Nanobody mutations against an RCK C-terminal domain-containing protein

The target was an RCK C-terminal domain-containing protein from Sirenicapillariaceae.

Target sequence, possibly a single domain: MMHREKPTAVSIRVCFKSCYCGIRLRDIVLPEECQMLGLVRGNNVIFVSENPEVKCDDVLLAVAINPMYSPELQLCLKKLKPLSVSQISK

Starting nanobody, numbered sequentially along the chain: QVQLVETGGGLVQAGGSLRLSCAASGRTSSTNSVAWFRQAPGTEREFVALILWFGATSYADSVKGRFVISRDNDKNMAYLQMNSLKSEDTAIYYCGADTKLYRGRIRIEEMLDYWGQGTQVTVSS

The two are predicted to dock like this:
């Protein structure tokens, strides 16, 4: 049988106090076997290929390829914080 | 080509529930994203809910916590469970879907290649 358990999607709204976070989608470190897909901002979907900077009220869209990591992925995304000025890189 | 048909609309009292269905059919019935939009008389069509291929979801703030979008890919169905309905939810509800893999940045409404004819939801006070 080639089929495995299906990936589990996670959708988390970003709740920063500041709209300036300095984190881009590809900079977010995810648990093993998880992938960032993109984000929804207002009426737009912005996929990870654009590597947008995360802003307040964005809905991050990610997937746990192995669904066992879905709780860890969810927690990881809920705990995102803006980078400090000394941590921001370009 | 894909055809989308919405069902499940009707008249309901405030506080009630309805479940809308969106059935996809046609030459290819696979969809990547499905979304619900609604339009009340005299207003612009507004986003309600989106579900992507892997099941990632996003909701308009006005419905978050009350509406749940889901899908059954084996049946080529998507659903909108609407709970705790308010008079402000009165509108024609449209499902939209795409069959392409989009990249970059796109408006949700423009990403959806196919649309149903709509189903009326009326919430009485």
């Amino acid at each position: 049988m080639m089929h495995r358990e299906k990936p589990t999607a996670v959708s988390i709204r970003v709740c920063f106090k500041s709209c300036y976070c300095g984190i881009r989608l590809r900079d977010i470190v995810l648990p093993e076997e998880c992938q960032m897909l993109g984000l929804v901002r207002g009426n737009n979907v912005i996929f990870v290929s654009e590597n947008p900077e995360v802003k307040c009220d964005d809905v991050l869209l990610a997937v746990a390829i192995n669904p066992m990591y879905s709780p860890e992925l969810q927690l990881c995304l809920k705990k995102l914080k803006p980078l400090s000025v000394s941590q921001i890189s370009k | 080509q894909v055809q989308l048909v919405e069902t499940g609309g009707g008249l309901v009292q405030a506080g009630g529930s309805l479940r809308l269905s969106c059935a996809a059919s046609g030459r290819t019935s696979s969809t990547n994203s499905v979304a619900w939009f609604r339009q009340a008389p005299g207003t612009e069509r507004e986003f309600v809910a989106l579900i992507l291929w892997f099941g990632a979801t996003s909701y308009a703030d006005s419905v978050k916590g009350r509406f749940v979008i889901s899908r059954d890919n084996d049946k080529n169905m998507a659903y909108l469970q609407m709970n705790s309905l308010k008079s402000e939810d009165t509108a024609i509800y449209y499902c939209g879907a795409d069959t392409k893999l989009y990249r970059g940045r796109i408006r949700i409404e423009e990403m959806l290649d196919y649309w149903g004819q709509g189903t009326q939801v009326t919430v009485s006070s």

All structures and binding outcomes here were predicted, with no experimental measurements behind them.

The first variant was Leu50→Lys + Gly104→Leu. The binder's Leu50 grazed target Val40 and Val45, while Gly104 in CDR3 hydrogen-bonded through its backbone to target Phe47 and Ser49. Predicted binding under these mutations was greatly impaired relative to the start. The variant could not be placed reliably on the target, perhaps because lysine put a charge beside the valines or leucine crowded the backbone pairing.

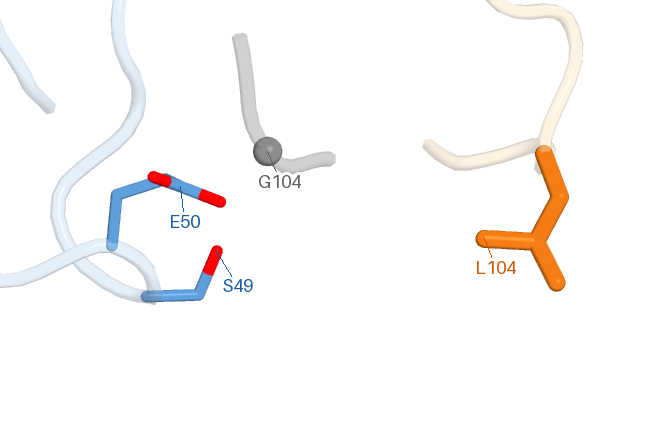
Gly104→Leu is overlaid on the earlier pose near target Ser49 and Glu50, with the old residue gray, the new one orange and the target blue. Here and below, any dashes link polar atoms that lie close in one sampled model; a bond that most other predictions lack is treated as absent in the text.

Leu50→Tyr + Arg105→Met changed the same leucine and an arginine that lay against target Ile46 and Glu50, near the like charge of Arg41. In the prediction, the pair hurt binding badly. No dependable pose emerged, so any relief of charge repulsion was apparently outweighed by tyrosine's bulk or the loss of arginine's contacts.

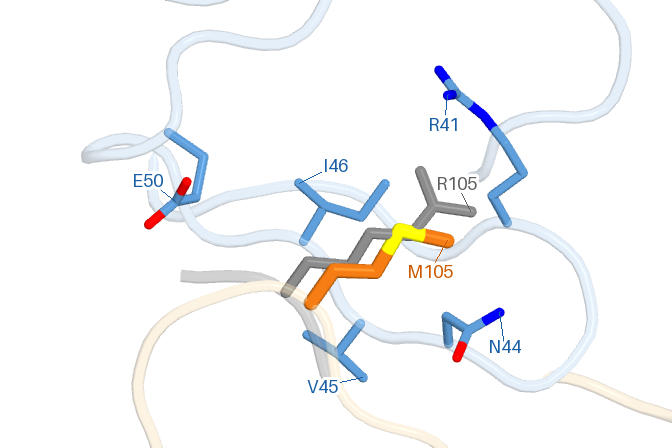
Arg105→Met is shown near target Arg41, Ile46 and Glu50.

Leu50→Tyr + Thr57→Val again replaced the leucine beside the target's valines, along with a threonine whose backbone bonded to target Ser11. Binding was expected to decrease relative to the start. The pose was again uncertain. Valine can make the same backbone bond, which cast suspicion on the tyrosine without isolating it.

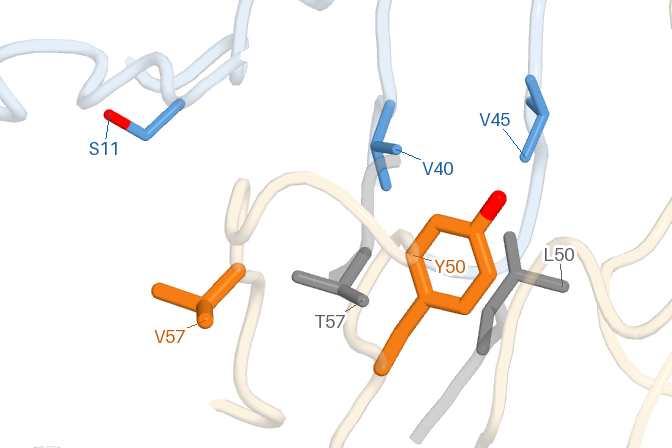
Leu50→Tyr + Thr57→Val is shown with target Ser11, Val40 and Val45.

Tyr102→Leu + Arg103→Thr + Ile106→Trp altered CDR3. Tyr102 rested on target Phe47, Arg103 brushed target Phe47 and Ser49, and Ile106 paired its backbone with target Val45. Modelled binding was greatly improved, and this became the best design so far. Leu102 still met target Phe47, Trp106 added packing on that ring while keeping the backbone bond, and Thr103 hydrogen-bonded to target Ser49. Elsewhere, binder Asp74 gained a salt bridge to target Lys6. A broad aromatic surface and a well-placed hydroxyl plausibly helped, though their shares could not be separated.

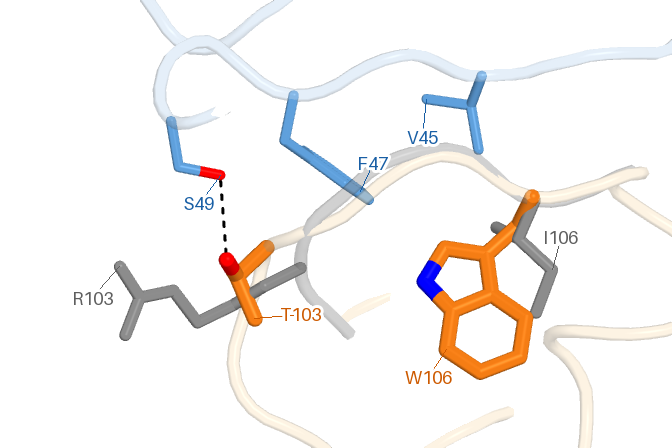
Ile106→Trp + Arg103→Thr is shown with target Val45, Phe47 and Ser49.

On that new background, Ala56→Trp + Arg107→His replaced an alanine nestled against target Leu61 and an arginine beside target Asn44. When evaluated, the pair severely hurt predicted binding. No trustworthy complex resulted, possibly because tryptophan could not fit where a methyl group had sat.

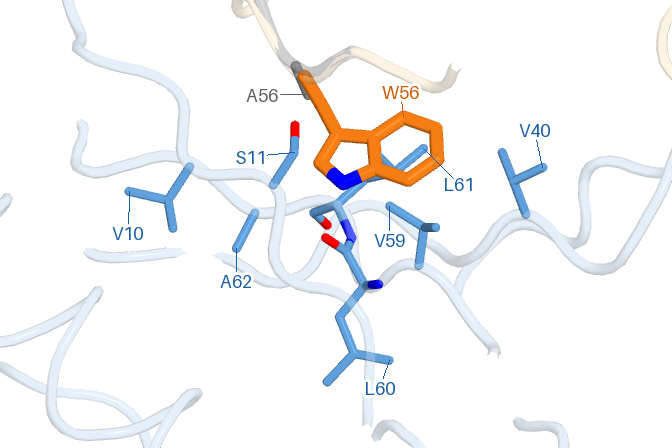
Ala56→Trp is overlaid on the earlier pose near target Ser11, Val59 and Leu61.

Phe54→Val + Ser58→Ala changed CDR2, where Phe54 contacted target Pro7 and Val63, and Ser58 contacted target Val40. Binding was expected to increase over the best design so far, and both mutations were carried forward. Val54 retained only target Val63, while Ala58 reached target Val59 as well as Val40. Binder Arg105 regained packing on target Glu50, but Leu52 eased off target Leu61 and the Asp74 salt bridge disappeared. Alanine may have suited the nonpolar valines better than serine did, although these mixed changes offered no clear explanation.

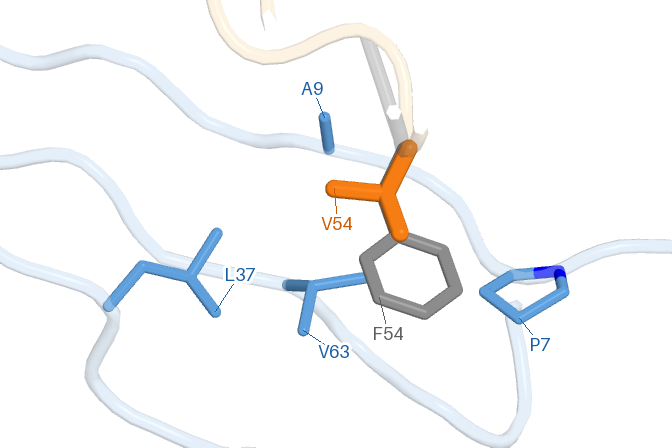
Phe54→Val is shown with target Pro7, Ala9, Leu37 and Val63.

Next came Gly104→Asp + Arg107→Trp + Ile108→Val. Gly104 bonded to target Phe47 and Ser49, Arg107 skimmed target Asn43 and Asn44, and Ile108 paired its backbone with target Asn43 while packing along Asn43 to Val45. Predicted binding was severely impaired. The interface could not be resolved. Aspartate near target Glu50 may have been repelled, and valine offered less packing surface than isoleucine.

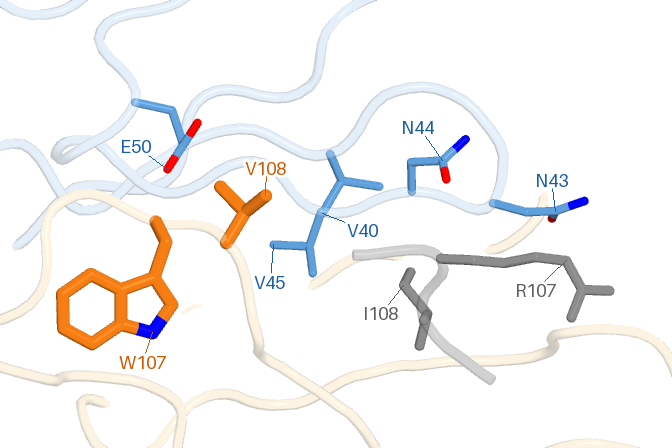
Ile108→Val + Arg107→Trp is overlaid on the earlier pose near target Asn43, Asn44 and Val45.

Ala56→Gln + Arg105→Lys + Met111→Leu altered the alanine on target Leu61, the arginine on target Ile46 and Glu50, and a methionine on target Val45 and Phe47. The combination hurt computed binding greatly. No reliable pose remained. The larger, polar glutamine was the most drastic change, but the conservative substitutions could also have disturbed packing.

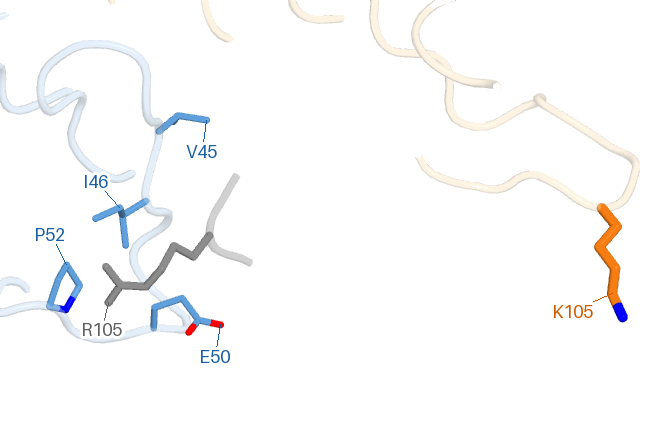
Arg105→Lys is overlaid on the earlier pose near target Ile46, Glu50 and Pro52.

Ala56→Ile + Thr103→Ser + Gly104→Glu changed the residues contacting target Leu61, Ser49 and the Phe47 backbone, respectively. Binding was expected to fall far below that of the best design so far. The binder's placement was uncertain. Serine kept a hydroxyl, so enlarging the alanine and glycine seemed the likelier cause.

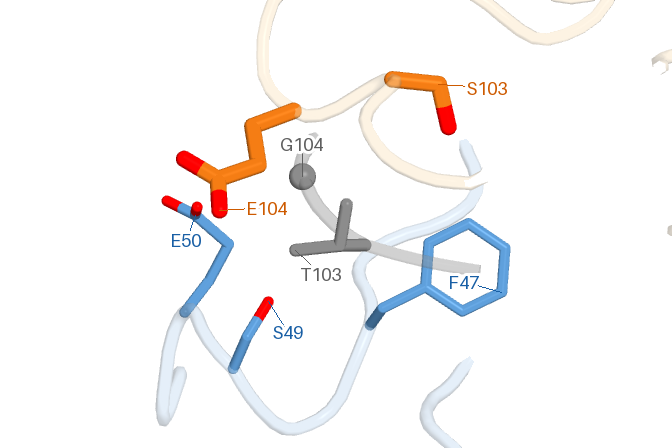
Gly104→Glu + Thr103→Ser is overlaid on the earlier pose near target Phe47, Ser49 and Glu50.

In Val54→Ala + Arg105→Lys + Met111→Glu, the outgoing valine touched target Val63, the arginine target Ile46 and Glu50, and the methionine target Val45 and Phe47. Modelled binding was heavily impaired. There was no credible pose to inspect, but a carboxylate against nonpolar residues would probably be costly, and alanine might fall short of target Val63.

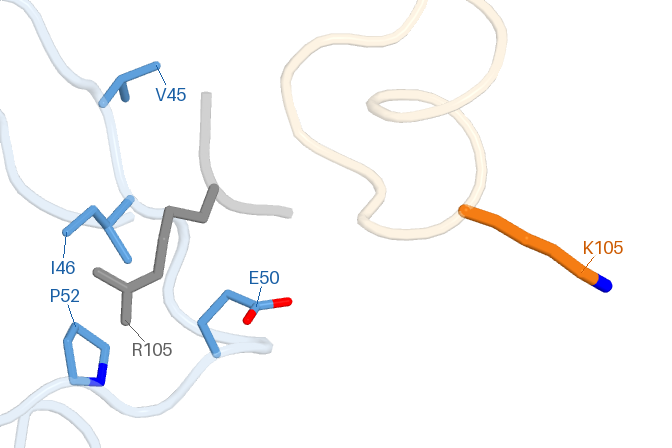
Arg105→Lys is superimposed on the earlier pose beside target Val45, Ile46 and Glu50.

Gly55→Val + Thr103→Val replaced a glycine that just reached target Ala9 and the threonine bonded to target Ser49. These mutations hurt predicted binding badly. The complex still formed in the model: Val55 packed against target Pro7, Ala9 and Val63, and binder Leu52 against target Phe47, but Val103 only brushed target Phe47 and Ser49. Valine resembles threonine without its hydroxyl, so the lost hydrogen bond may have outweighed the added packing. Replacing glycine could also have strained CDR2.

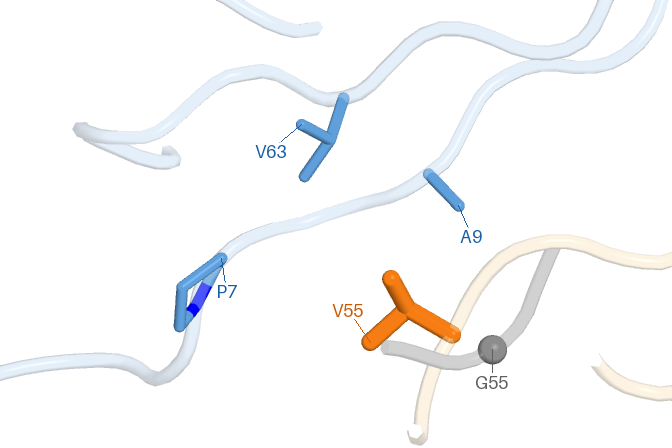
Gly55→Val is shown with target Pro7, Ala9 and Val63.

Leu102→Asn + Arg105→Glu changed the leucine on target Phe47 and the arginine on target Ile46 and Glu50. Binding was expected to drop sharply. No convincing arrangement was found. Asparagine was probably a poor partner for the ring, and glutamate, though it might complement target Arg41, risked repulsion from target Glu50.

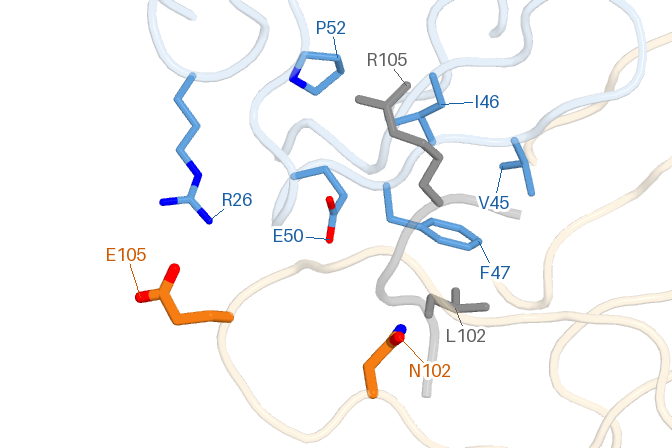
Arg105→Glu + Leu102→Asn is overlaid on the earlier pose near target Ile46, Phe47 and Glu50.

Leu52→Gln + Ala56→Val replaced a leucine lightly touching target Leu37 and Leu61, and the alanine against that same Leu61. Computed binding was greatly impaired. The pose was unsettled, suggesting that even valine was too large at position 56, or that glutamine disfavored the nonpolar patch.

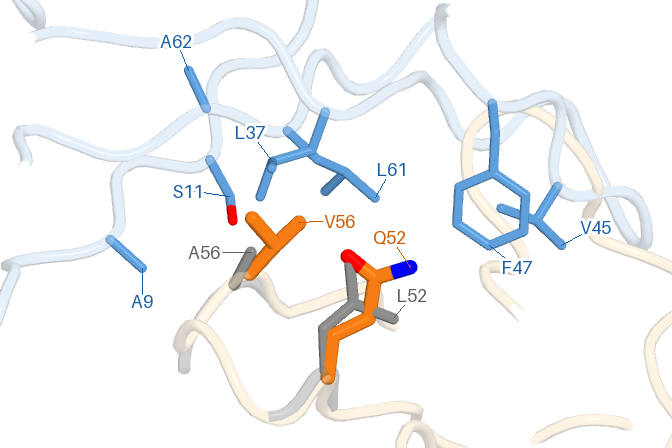
Ala56→Val + Leu52→Gln is overlaid on the earlier pose near target Leu37, Phe47 and Leu61.

Ser33→Ala + Asp98→Ser changed residues in CDR1 and CDR3 that had no persistent contact with the target. The pair helped predicted binding and became part of the best design so far. Neither new residue made steady contact either, so the interface did not explain the gain. An indirect effect on loop shape was one possibility.

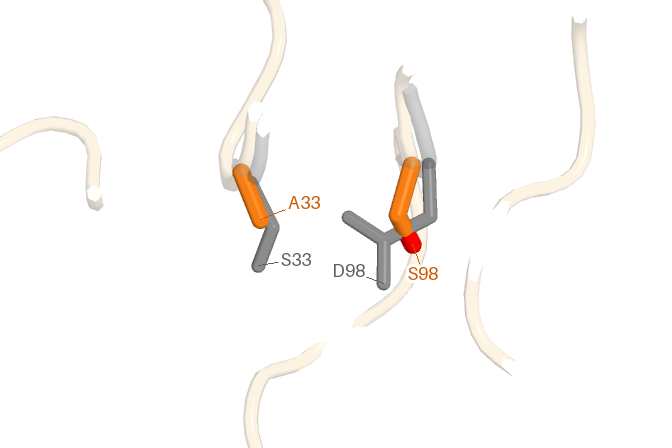
Ser33→Ala + Asp98→Ser is shown with no target residue close enough to draw.

Built on that design, Ala56→Leu + Trp106→Ile enlarged the alanine on target Leu61 and reverted the tryptophan on target Phe47. Binding was expected to decrease steeply. The variant had no well-defined pose. Since Ile106 had supported one in the starting design, crowding by Leu56 probably contributed.

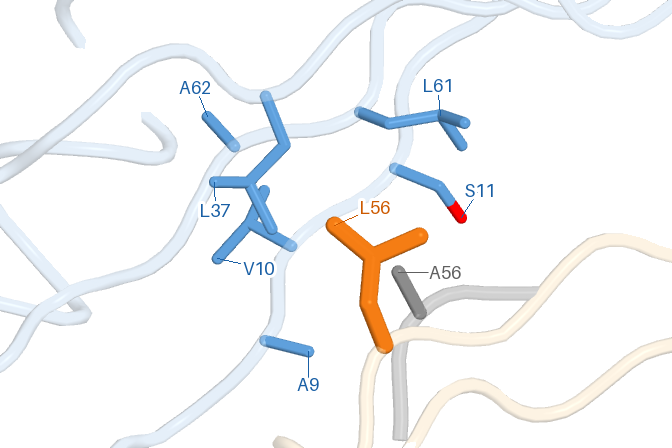
Ala56→Leu is shown with target Ala9, Ser11, Leu37 and Leu61.

Trp106→Gln + Arg107→Ser replaced the tryptophan against target Phe47 and the arginine grazing target Asn43 and Asn44. Predicted binding was strongly impaired. Gln106 kept the backbone bond to target Val45 and Ser107 made one to target Asn44, but position 106 no longer packed on the ring. Backbone pairing apparently could not make up for that aromatic contact.

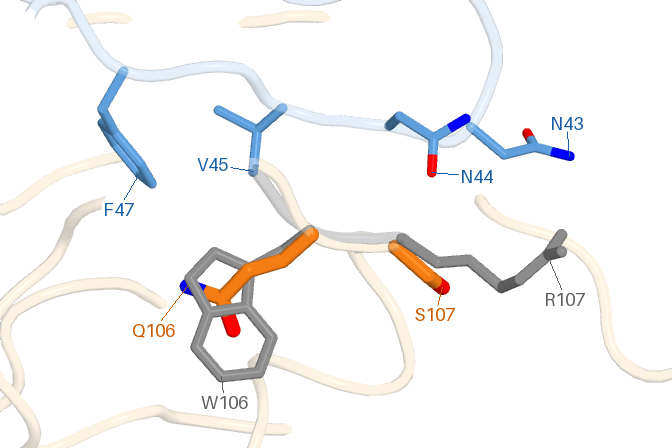
Trp106→Gln + Arg107→Ser is shown with target Asn43, Asn44, Val45 and Phe47.

Leu102→Arg + Trp106→Ile + Arg107→Ser changed the same positions plus the leucine on target Phe47. Together they greatly hurt modelled binding. Arg102 still touched that ring, and Ile106 and Ser107 made backbone bonds to target Val45 and Asn44. However, position 106 and Met111 lost their packing on target Phe47, Thr103 lost its bond to target Ser49, and Arg105 came off target Glu50. Tryptophan and leucine may therefore have helped to seat the surrounding loop.

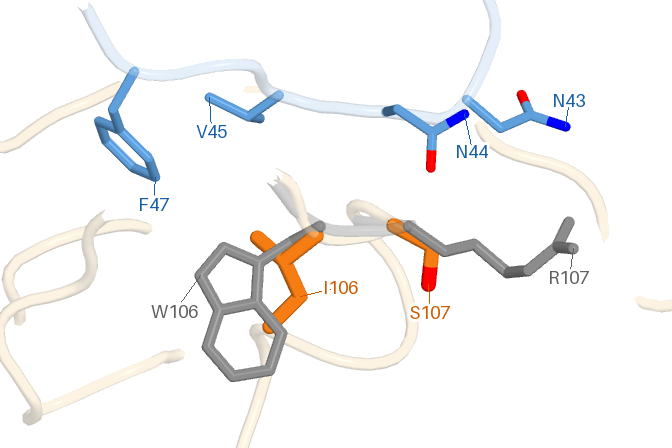
Trp106→Ile + Arg107→Ser is shown with target Asn43, Asn44, Val45 and Phe47.

Leu52→Lys + Leu102→Tyr replaced a leucine skimming target Leu37, Phe47 and Leu61, and another resting on target Phe47. Binding was expected to fall far short of the best design so far. No secure placement emerged. Tyr102 had been compatible with the starting interface, making lysine's charge among nonpolar residues the stronger suspect.

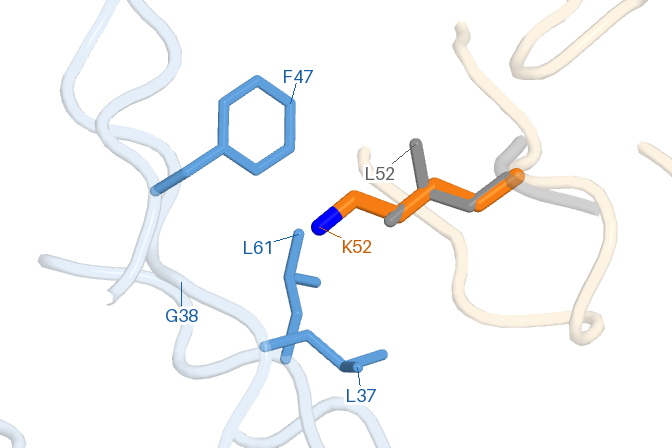
Leu52→Lys is overlaid on the earlier pose near target Leu37, Phe47 and Leu61.

Val54→Ile + Gly104→Phe changed the valine on target Val63 and the glycine bonded to target Phe47 and Ser49. Predicted binding was severely impaired. The new contacts could not be determined. Position 54 had once accommodated phenylalanine, so losing the glycine seemed more disruptive than the small step to isoleucine.

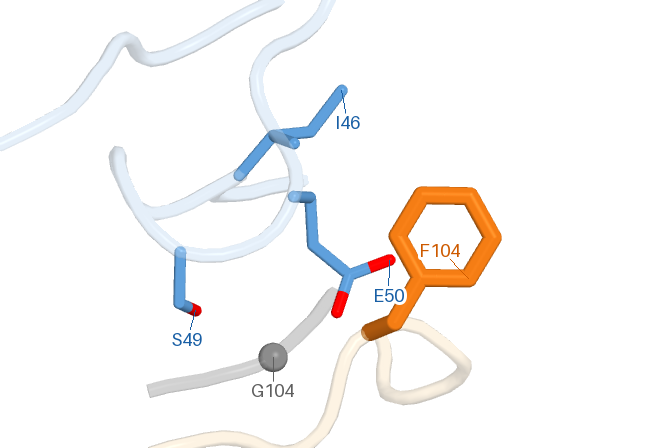
Gly104→Phe is overlaid on the earlier pose near target Ile46, Ser49 and Glu50.

The best design overall carried Ser33→Ala + Phe54→Val + Ser58→Ala + Asp98→Ser + Tyr102→Leu + Arg103→Thr + Ile106→Trp. It was predicted to bind far better than the start, with a confidently modelled interface.

Final sequence: QVQLVETGGGLVQAGGSLRLSCAASGRTSSTNAVAWFRQAPGTEREFVALILWVGATAYADSVKGRFVISRDNDKNMAYLQMNSLKSEDTAIYYCGASTKLLTGRWRIEEMLDYWGQGTQVTVSS

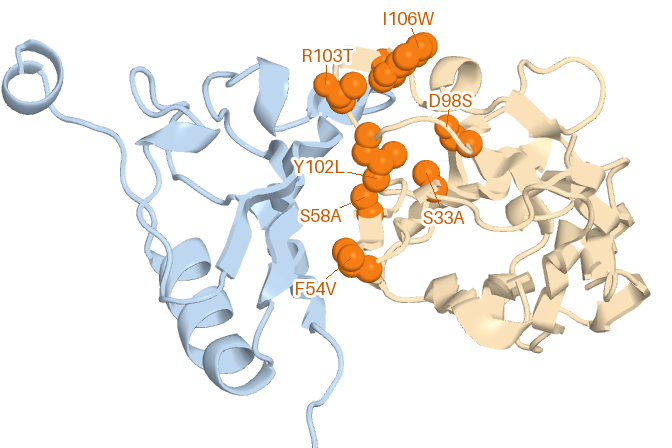
The final complex is shown with the target pale blue, the binder pale orange and the mutated side chains as orange spheres.

The predictions favored a CDR3 whose backbone at positions 104, 106 and 108 paired with target Phe47, Val45 and Asn43. Around that pairing they favored nonpolar cover for target Phe47 from Leu102, a large aromatic Trp106 and Met111, with Thr103 offering a hydroxyl to target Ser49, Arg105 lying on target Ile46 and Glu50, and Ile108 reaching target Val45. In CDR2 they favored compact nonpolar residues: Val54 on target Val63, Ala56 on target Leu61 and Ala58 on target Val40. The Thr57 backbone bond to target Ser11 and the framework Asp61 salt bridge to target Arg13 persisted, and the binder's Ala33 and Ser98 were favored as a pair without steady contact.

The predictions argued against enlarging binder Ala56 or Gly104, putting polar or charged residues at Leu50 or Leu52, and replacing Thr103, Arg105, Trp106 or Met111. Every variant combined mutations, so these preferences remained inferences, best supported where different substitutions at one position fared alike.